# Fitting a minibinder to a DUF4258 domain

An isoleucine on one of the target's strands lay in the middle of the binding site, offering a greasy side chain to lean on and a backbone to hydrogen bond with. The target was a DUF4258 domain-containing protein from Chloroflexota, possibly one domain of a longer chain, and the binder was a helical minibinder of 90 residues. All structures and binding outcomes here came from computation, and none was measured.

Target sequence: MPYRVSNHAREEAQRRGIPMELIQQVMASPGQIVAAHRGRNAYQSKVEIDGALYLVRIIVELGDPTSIITVYRTSKIEKYWSSDE

Starting design: NPSRRELRRILRATRRAIRALKRFLRAFKRTGDRSRHARRIRRAAKQALHFAKQAERFLSKGERPSLAAVAMALYNYNFNLRRLLRLLAQ

Predicted structure:
């Protein structure tokens, strides 16, 4: 699915050590897709970084084109992740 | 690219899905089930409903809606609908 990465999202990814390849992987095969604040969407997956588990969240605004607005990783997985196993 | 007729058919199907999800959520609430499993079911249904409504909004915009936005909203809807169906099968 086509999307663009906003300048802000690129800057946040670099600052937070989230490589563009990881963003591409999560967008292609997200663990979960959930509603986010202000009518945006979150594409999210659990990822191991340096031996610790994080949730990578990609915040998306639908449009033409769809835009990645920001990206972050968090150790607060239970706050955002819905367990269904 | 889909025709206007095809887009109207998709819009009607999307609206039917919205109504079905709303009916499901009302019926499920009446069961009074407060289990962890029930909470997961309600959450998946609410997410599917959210994205179906998002698809409806894009499909309703004027003469030619954003096809990319519609496709992505329907993908998100289907993702959560499949999750709902898996939870119901457990």
């Amino acid at each position: 699915m086509p999307y663009r990465v906003s300048n802000h999202a690129r800057e946040e990814a670099q600052r937070r050590g989230i490589p563009m390849e990881l963003i591409q992987q999560v967008m292609a095969s997200p663990g979960q897709i959930v509603a986010a604040h202000r009518g945006r969407n979150a594409y999210q997956s659990k990822v191991e970084i340096d031996g610790a588990l994080y949730l990578v969240r990609i915040i998306v605004e639908l449009g033409d084109p769809t835009s990645i607005i920001t990206v972050y990783r968090t150790s607060k997985i239970e706050k955002y992740w819905s367990s269904d196993e | 690219n889909p025709s206007r007729r095809e887009l109207r058919r998709i819009l009607r199907a999307t609206r039917r899905a919205i109504r079905a999800l709303k009916r499901f959520l009302r019926a499920f609430k009446r069961t009074g089930d407060r289990s962890r499993h029930a909470r997961r079911i309600r959450r998946a249904a609410k997410q599917a409903l959210h994205f179906a409504k998002q698809a409806e909004r894009f499909l309703s915009k004027g003469e030619r809606p954003s096809l990319a936005a519609v496709a992505m909203a329907l993908y998100n809807y289907n993702f959560n609908l499949r999750r709902l169906l898996r939870l119901l099968a457990q």

That isoleucine was Ile33. The binder's second and third helices covered it and reached the target's Leu62 loop and C-terminal tail. Each step altered the working design, the best so far, and was compared with it.

## The tail and the Leu62 loop

Step 1 was R40M, after which predicted binding was essentially unaltered. The binder's Arg40, in the second helix, had rested against the target's Ser83 and Asp84 and hydrogen bonded to the Ser83 backbone. Methionine kept both contacts without the bond, which therefore seemed dispensable. The change was not kept.

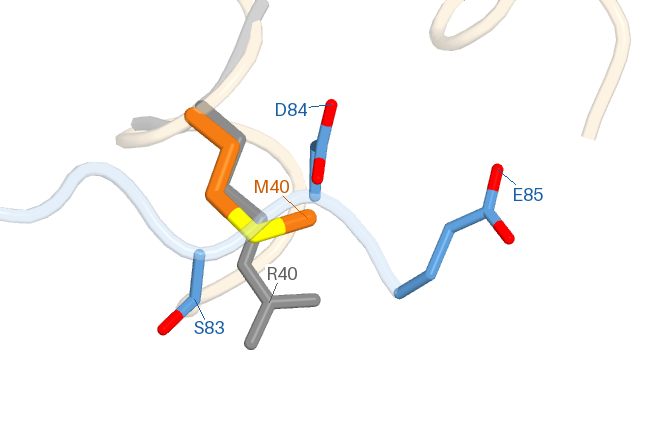
R40M beside the target's Ser83, Asp84 and Glu85, with the old side chain gray, the new one orange and target residues blue. Here and below, any dashes link polar atoms that lie close in one sampled model; the discussion ignores those that don't recur across predictions.

Step 2 combined A69L and Y75F in the third helix, and predicted affinity fell. Ala69 had touched the target's Leu62 and Gly63, whereas leucine met only Gly63. Phenylalanine lost the hold Tyr75 had on the target's Ile33, and the binder shifted. Either change could have been responsible, and both were dropped.

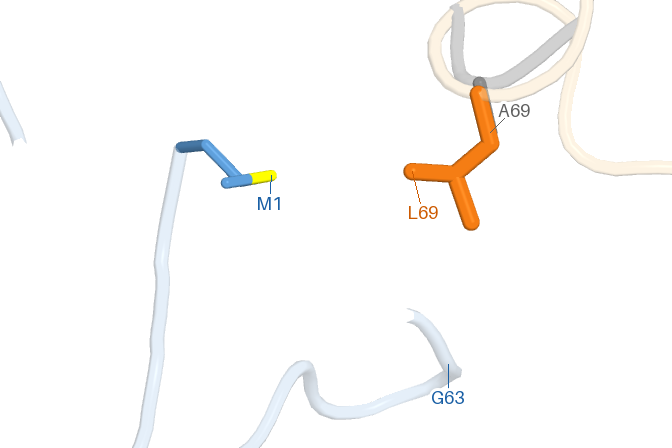
A69L near the target's Met1 and Gly63, with the old binder laid onto the new pose.

Step 3, F58Y, was predicted to leave the binder less able to bind. Like Phe58 in the second helix, tyrosine lay against the target's Leu62, and it added a hydrogen bond to that residue's backbone, though the binder's Ala69 lost touch with the target's Gly63. The new bond may not have repaid the cost of taking a hydroxyl out of water. Phe58 stayed.

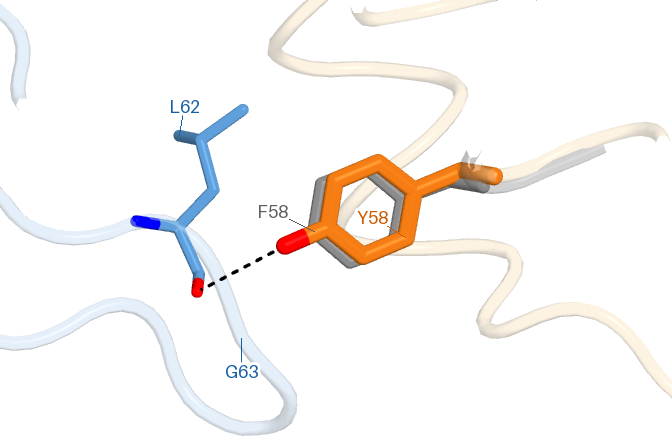
F58Y beside the target's Leu62 and Gly63.

## Around Ile33 and Asn41

Once N76D was introduced in step 4, the design became a tighter binder in the model. Asn76, in the third helix, had touched the target's Ile33 and hydrogen bonded to Tyr43. Aspartate kept both interactions, settled against Tyr43 and gained a hydrogen bond to the target's Asn41. A carboxylate readily accepts bonds from hydroxyls and amides, which may have helped here. N76D entered the working design.

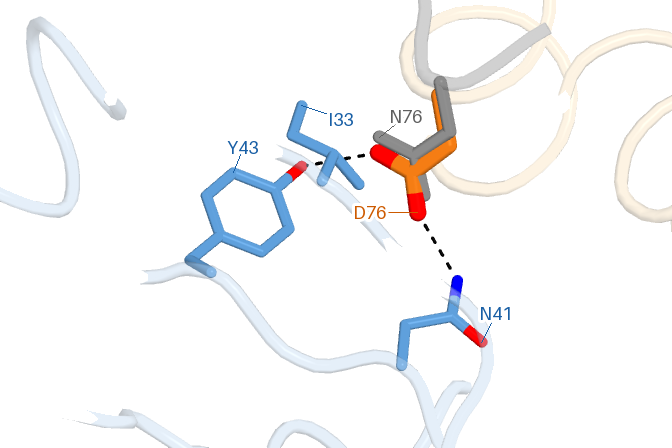
N76D with the target's Ile33, Asn41 and Tyr43.

Under Q54K, in step 5, predicted binding was severely impaired. The binder's Gln54, in the second helix, had hydrogen bonded to the target's Asn41 and Gly39 backbone while touching Leu62. With lysine, the model could not place the binder reliably. An amide both donates and accepts hydrogen bonds, whereas lysine only donates and brings a charge that probably suited this spot poorly. Gln54 was retained.

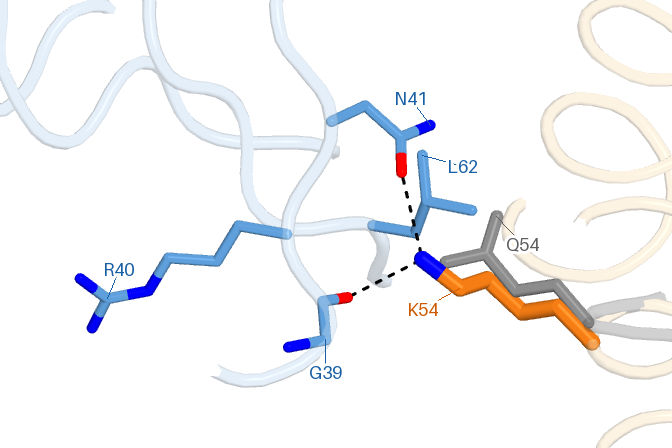
Q54K near the target's Gly39, Arg40, Asn41 and Leu62.

Following A68R and Y75V in step 6, computed binding was greatly reduced. Ala68, in the third helix, had only grazed the target's Gly63, Asp64 and Thr66, and arginine merely brushed Pro2 and Asp64. Tyr75 had covered the target's Met1, Ile33 and Tyr43, while valine held no lasting contact. Losing the ring was a plausible cause, but the changes were not tested separately. Neither was kept.

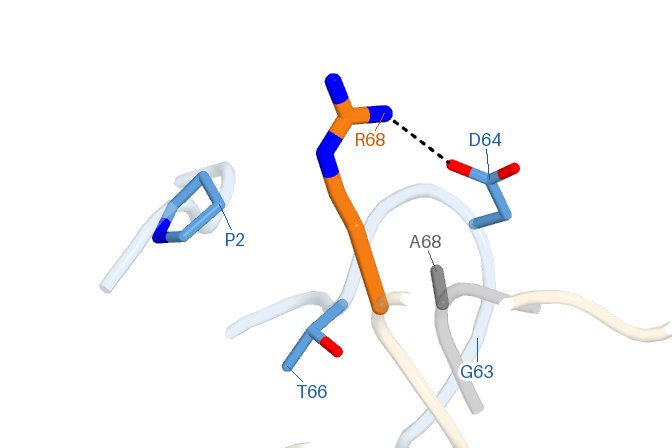
A68R near the target's Pro2, Gly63, Asp64 and Thr66.

Step 7 paired F51L with F79L, and predicted affinity fell steeply. From the second helix, Phe51 had covered the target's Ile33, Val34, Ala35 and Asn41. From the third, Phe79 had lain along Pro30 through Ile33. The leucines only skimmed Asn41 and Ile33, respectively, suggesting that greasiness could not replace a broad, flat ring at one or both positions. The pair was discarded.

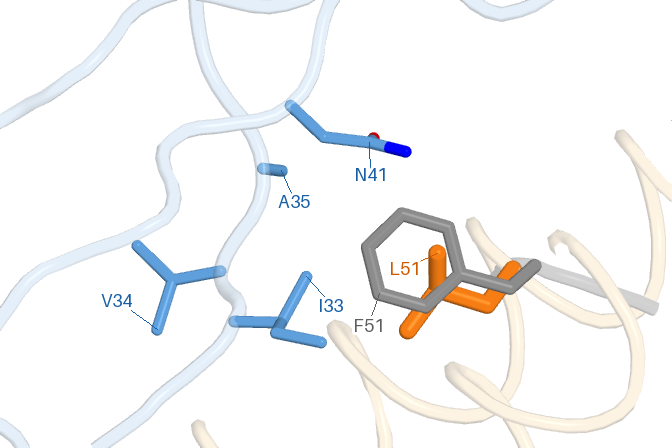
F51L beside the target's Ile33, Val34, Ala35 and Asn41.

## The tail and the Pro30 stretch

Step 8, R43E, was expected to leave the binder about as able to bind as before. Arg43, in the second helix, had formed a hydrogen bond with the target's Ser82 and a salt bridge with Asp84. Glutamate reversed the charge and hardly reached Ser82. These links to the tail apparently contributed little, as is common for pairings exposed to water. The working design kept Arg43.

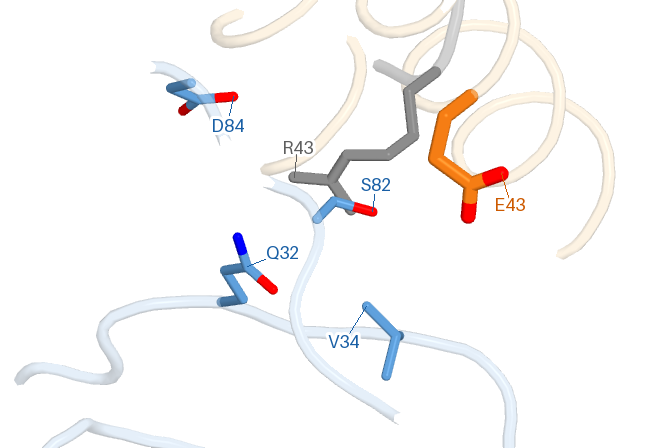
R43E with the target's Gln32, Val34, Ser82 and Asp84.

With F79I in step 9, the design became a much weaker binder in the model. Isoleucine made no stable contact where Phe79 had spanned the target's Pro30 through Ile33, and the binder's Gln54 and Ala69 came away from the target's Leu62. This single change pointed to the ring's reach as important in its own right. Phe79 remained.

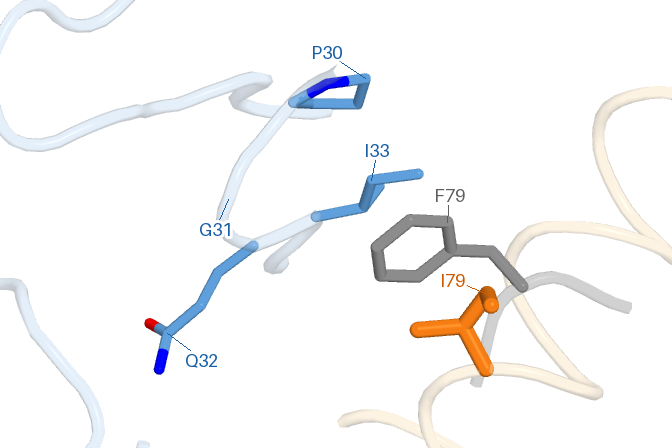
F79I beside the target's Pro30, Gly31, Gln32 and Ile33.

## The third helix against the loop and strand

Under A68S and M72A together, in step 10, predicted binding improved. Where Ala68 had made only glancing contact, serine hydrogen bonded to the backbone of the target's Gly63 and rested against Asp64. Met72, a helical turn away, had touched the target's Met1, Tyr43, Val60, Leu62 and Thr66, of which alanine kept only Met1 and Leu62. The new bond, relief of crowding or both could have explained the gain. Both changes were carried forward.

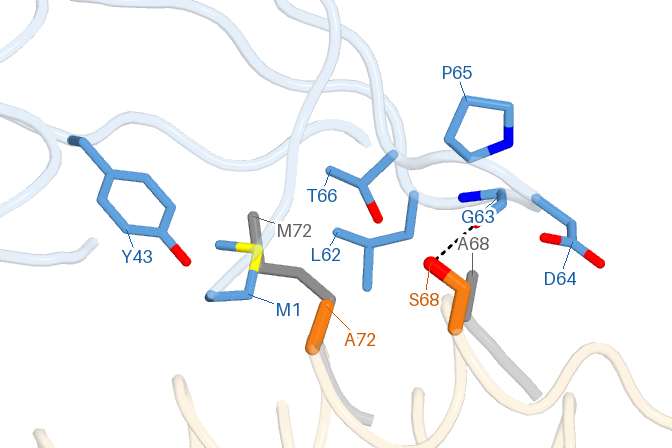
M72A and A68S with the target's Met1, Tyr43 and Leu62 through Thr66.

Following F79H in step 11, predicted binding was reduced. Histidine preserved the contacts of Phe79 with the target's Gln32 and Ile33 and added a hydrogen bond to the Ile33 backbone, but it lost Pro30. A smaller, more polar ring seemed an incomplete substitute on this patch, and it was not adopted.

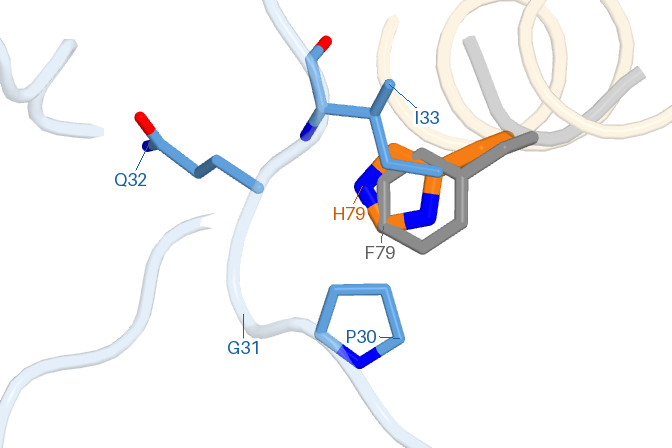
F79H beside the target's Pro30, Gly31, Gln32 and Ile33.

## Between the tail and Asn41

For R43Y, in step 12, computed affinity fell. Tyrosine gave up the hydrogen bond from Arg43 to the target's Ser82 and leaned on Val34 instead. Glutamate had lost that bond without penalty, so the bulky ring was the likelier problem. Arg43 stayed.

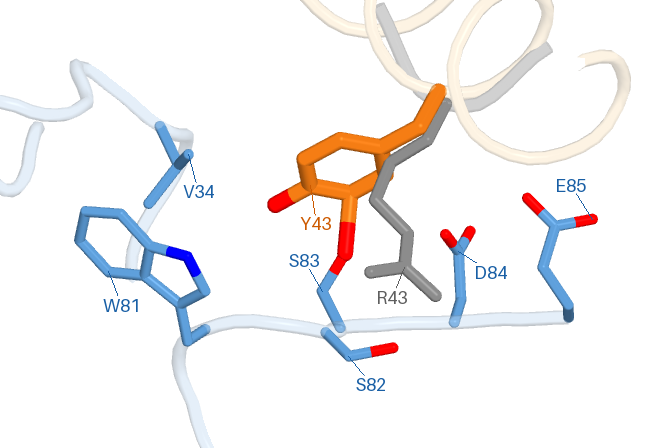
R43Y near the target's Val34 and tail residues Trp81 through Glu85.

Step 13, F51W, was predicted to leave the binder far less able to bind. Phe51 had fitted against the target's Ile33, Val34, Ala35 and Asn41, but tryptophan yielded no trustworthy arrangement of the complex. Its double ring was probably too large for the space, and the change was rejected.

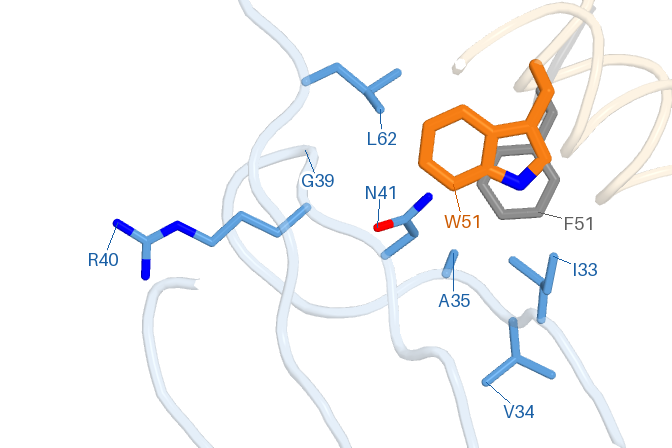
F51W near the target's Ile33 through Ala35, Gly39 through Asn41, and Leu62.

Once D76N restored the original residue in step 14, the design was a weaker binder in the model. Asparagine still touched the target's Ile33 and hydrogen bonded to Tyr43, but it lacked aspartate's bond to Asn41 and closer fit against Tyr43. This mirrored step 4, now with Ser68 and Ala72 present, so Asp76 was retained.

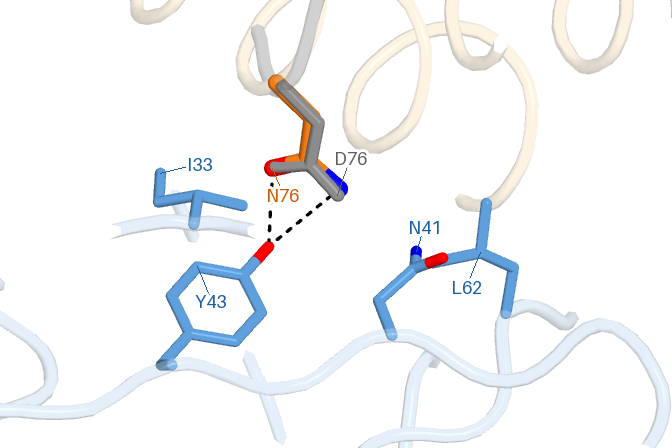
D76N with the target's Ile33, Asn41, Tyr43 and Leu62.

Under R43N, in step 15, predicted binding was preserved. Asparagine hydrogen bonded to the target's Ser82, as arginine had, with a shorter, neutral side chain. The position thus seemed to accept polar residues regardless of charge. With no clear gain, the working design stood.

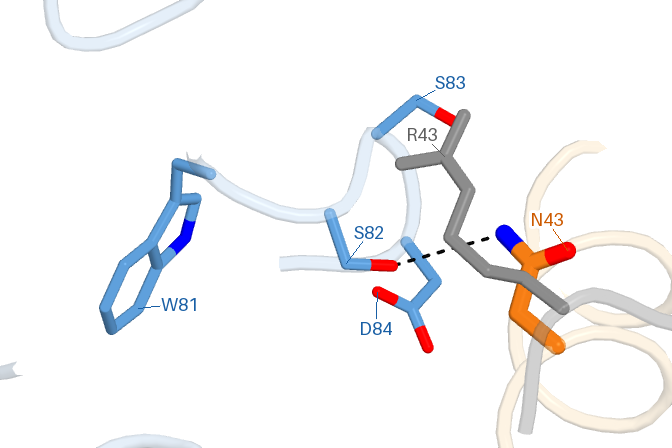
R43N beside the target's Trp81, Ser82, Ser83 and Asp84.

## Gly39, Asn41 and Tyr43

Following Q54F in step 16, modelled binding was sharply reduced. Phenylalanine could form neither of the hydrogen bonds that Gln54 had made to the target's Gly39 and Asn41. It simply lay against Gly39, losing Leu62, and the binder moved. Hydrophobic bulk apparently could not stand in for the amide, and the change was dropped.

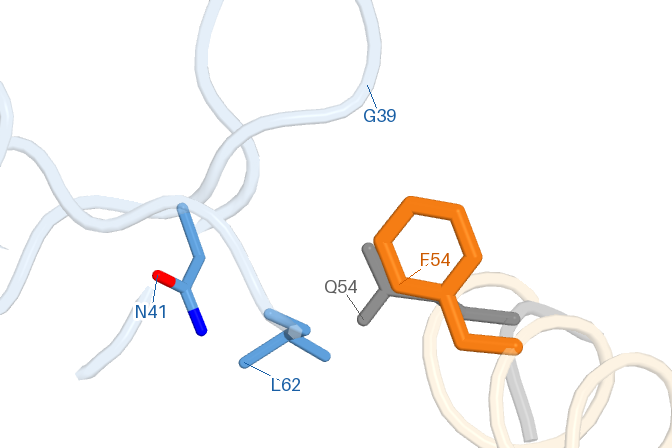
Q54F near the target's Gly39, Asn41 and Leu62.

For Q54A, in step 17, predicted affinity fell a long way. Alanine kept none of glutamine's contacts, and the binder's Ala69 and Ala72 also left the target's Leu62. Such a small residue was unlikely to clash, so the three substitutions at this position together suggested that glutamine's own interactions were needed. Gln54 stayed.

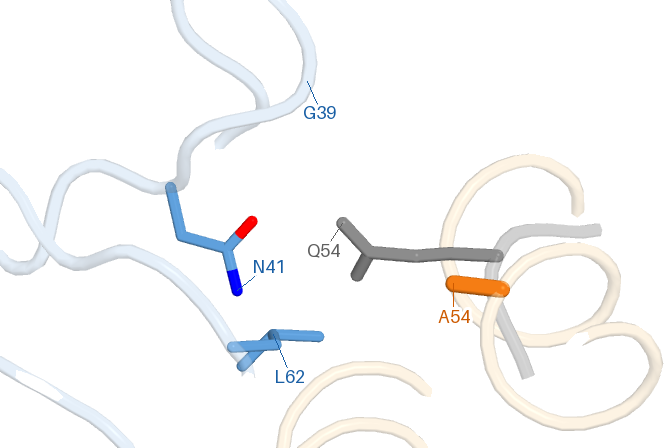
Q54A near the target's Gly39, Asn41 and Leu62.

Step 18, D76P, was predicted to leave the binder better able to bind. Proline kept the contact with the target's Ile33 but surrendered aspartate's hydrogen bonds to Asn41 and Tyr43. The binder's Gln47 let go of the target's Val34 and Ala35, while its Phe58, Ser66 and Ser68 gained contacts with Gly63, Asp64 and Pro2, respectively. Proline often bends a helix and may have reseated this one, although the contacts alone did not explain the gain. The change was kept.

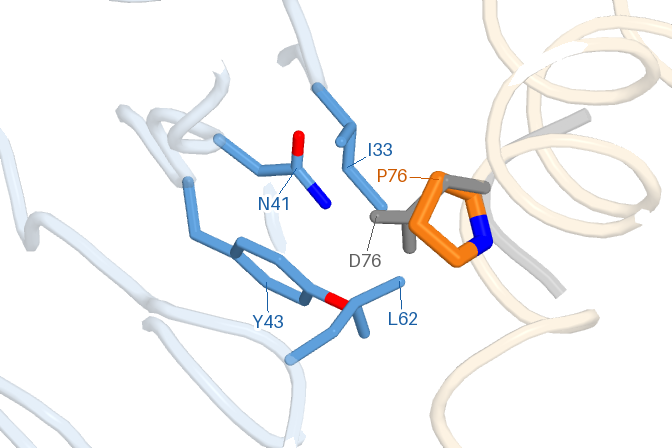
D76P with the target's Ile33, Asn41, Tyr43 and Leu62.

## What this target wants from a binder

The best design carried A68S, M72A and N76P relative to the start. It was predicted to bind far better than the starting design, with a confidently modelled interface.

Final design: NPSRRELRRILRATRRAIRALKRFLRAFKRTGDRSRHARRIRRAAKQALHFAKQAERFLSKGERPSLSAVAAALYPYNFNLRRLLRLLAQ

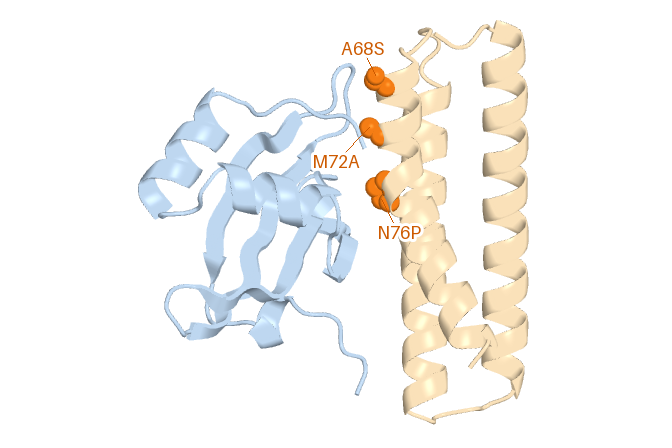
The whole final complex, with the target pale blue, the binder pale orange and the side chains that differ from the start as orange spheres.

The predictions favored a core of the binder's Phe51 and Phe79 around the target's Ile33, with Gln54 hydrogen bonding to the target's Gly39 and Asn41. They favored Phe58 over tyrosine against the target's Leu62. Tyr75, covering the target's Met1, Ile33 and Tyr43, also looked worth keeping, though it was only ever changed alongside another residue.

Along the third helix, the predictions favored compact side chains: Ser68 and Ala72 as a pair, and proline ahead of aspartate and asparagine at position 76, where hydrogen bonds were evidently optional. Binder positions 40 and 43, facing the target's tail, were more forgiving and did not need a positive charge.

The predictions argued against tryptophan at binder position 51, isoleucine or histidine at 79, leucines at both, and tyrosine at 43. They also argued against trading Gln54 for a charged, aromatic or tiny side chain. An added hydrogen bond did not by itself make a design better, and the fit around the target's Ile33 and Asn41 appeared to matter most.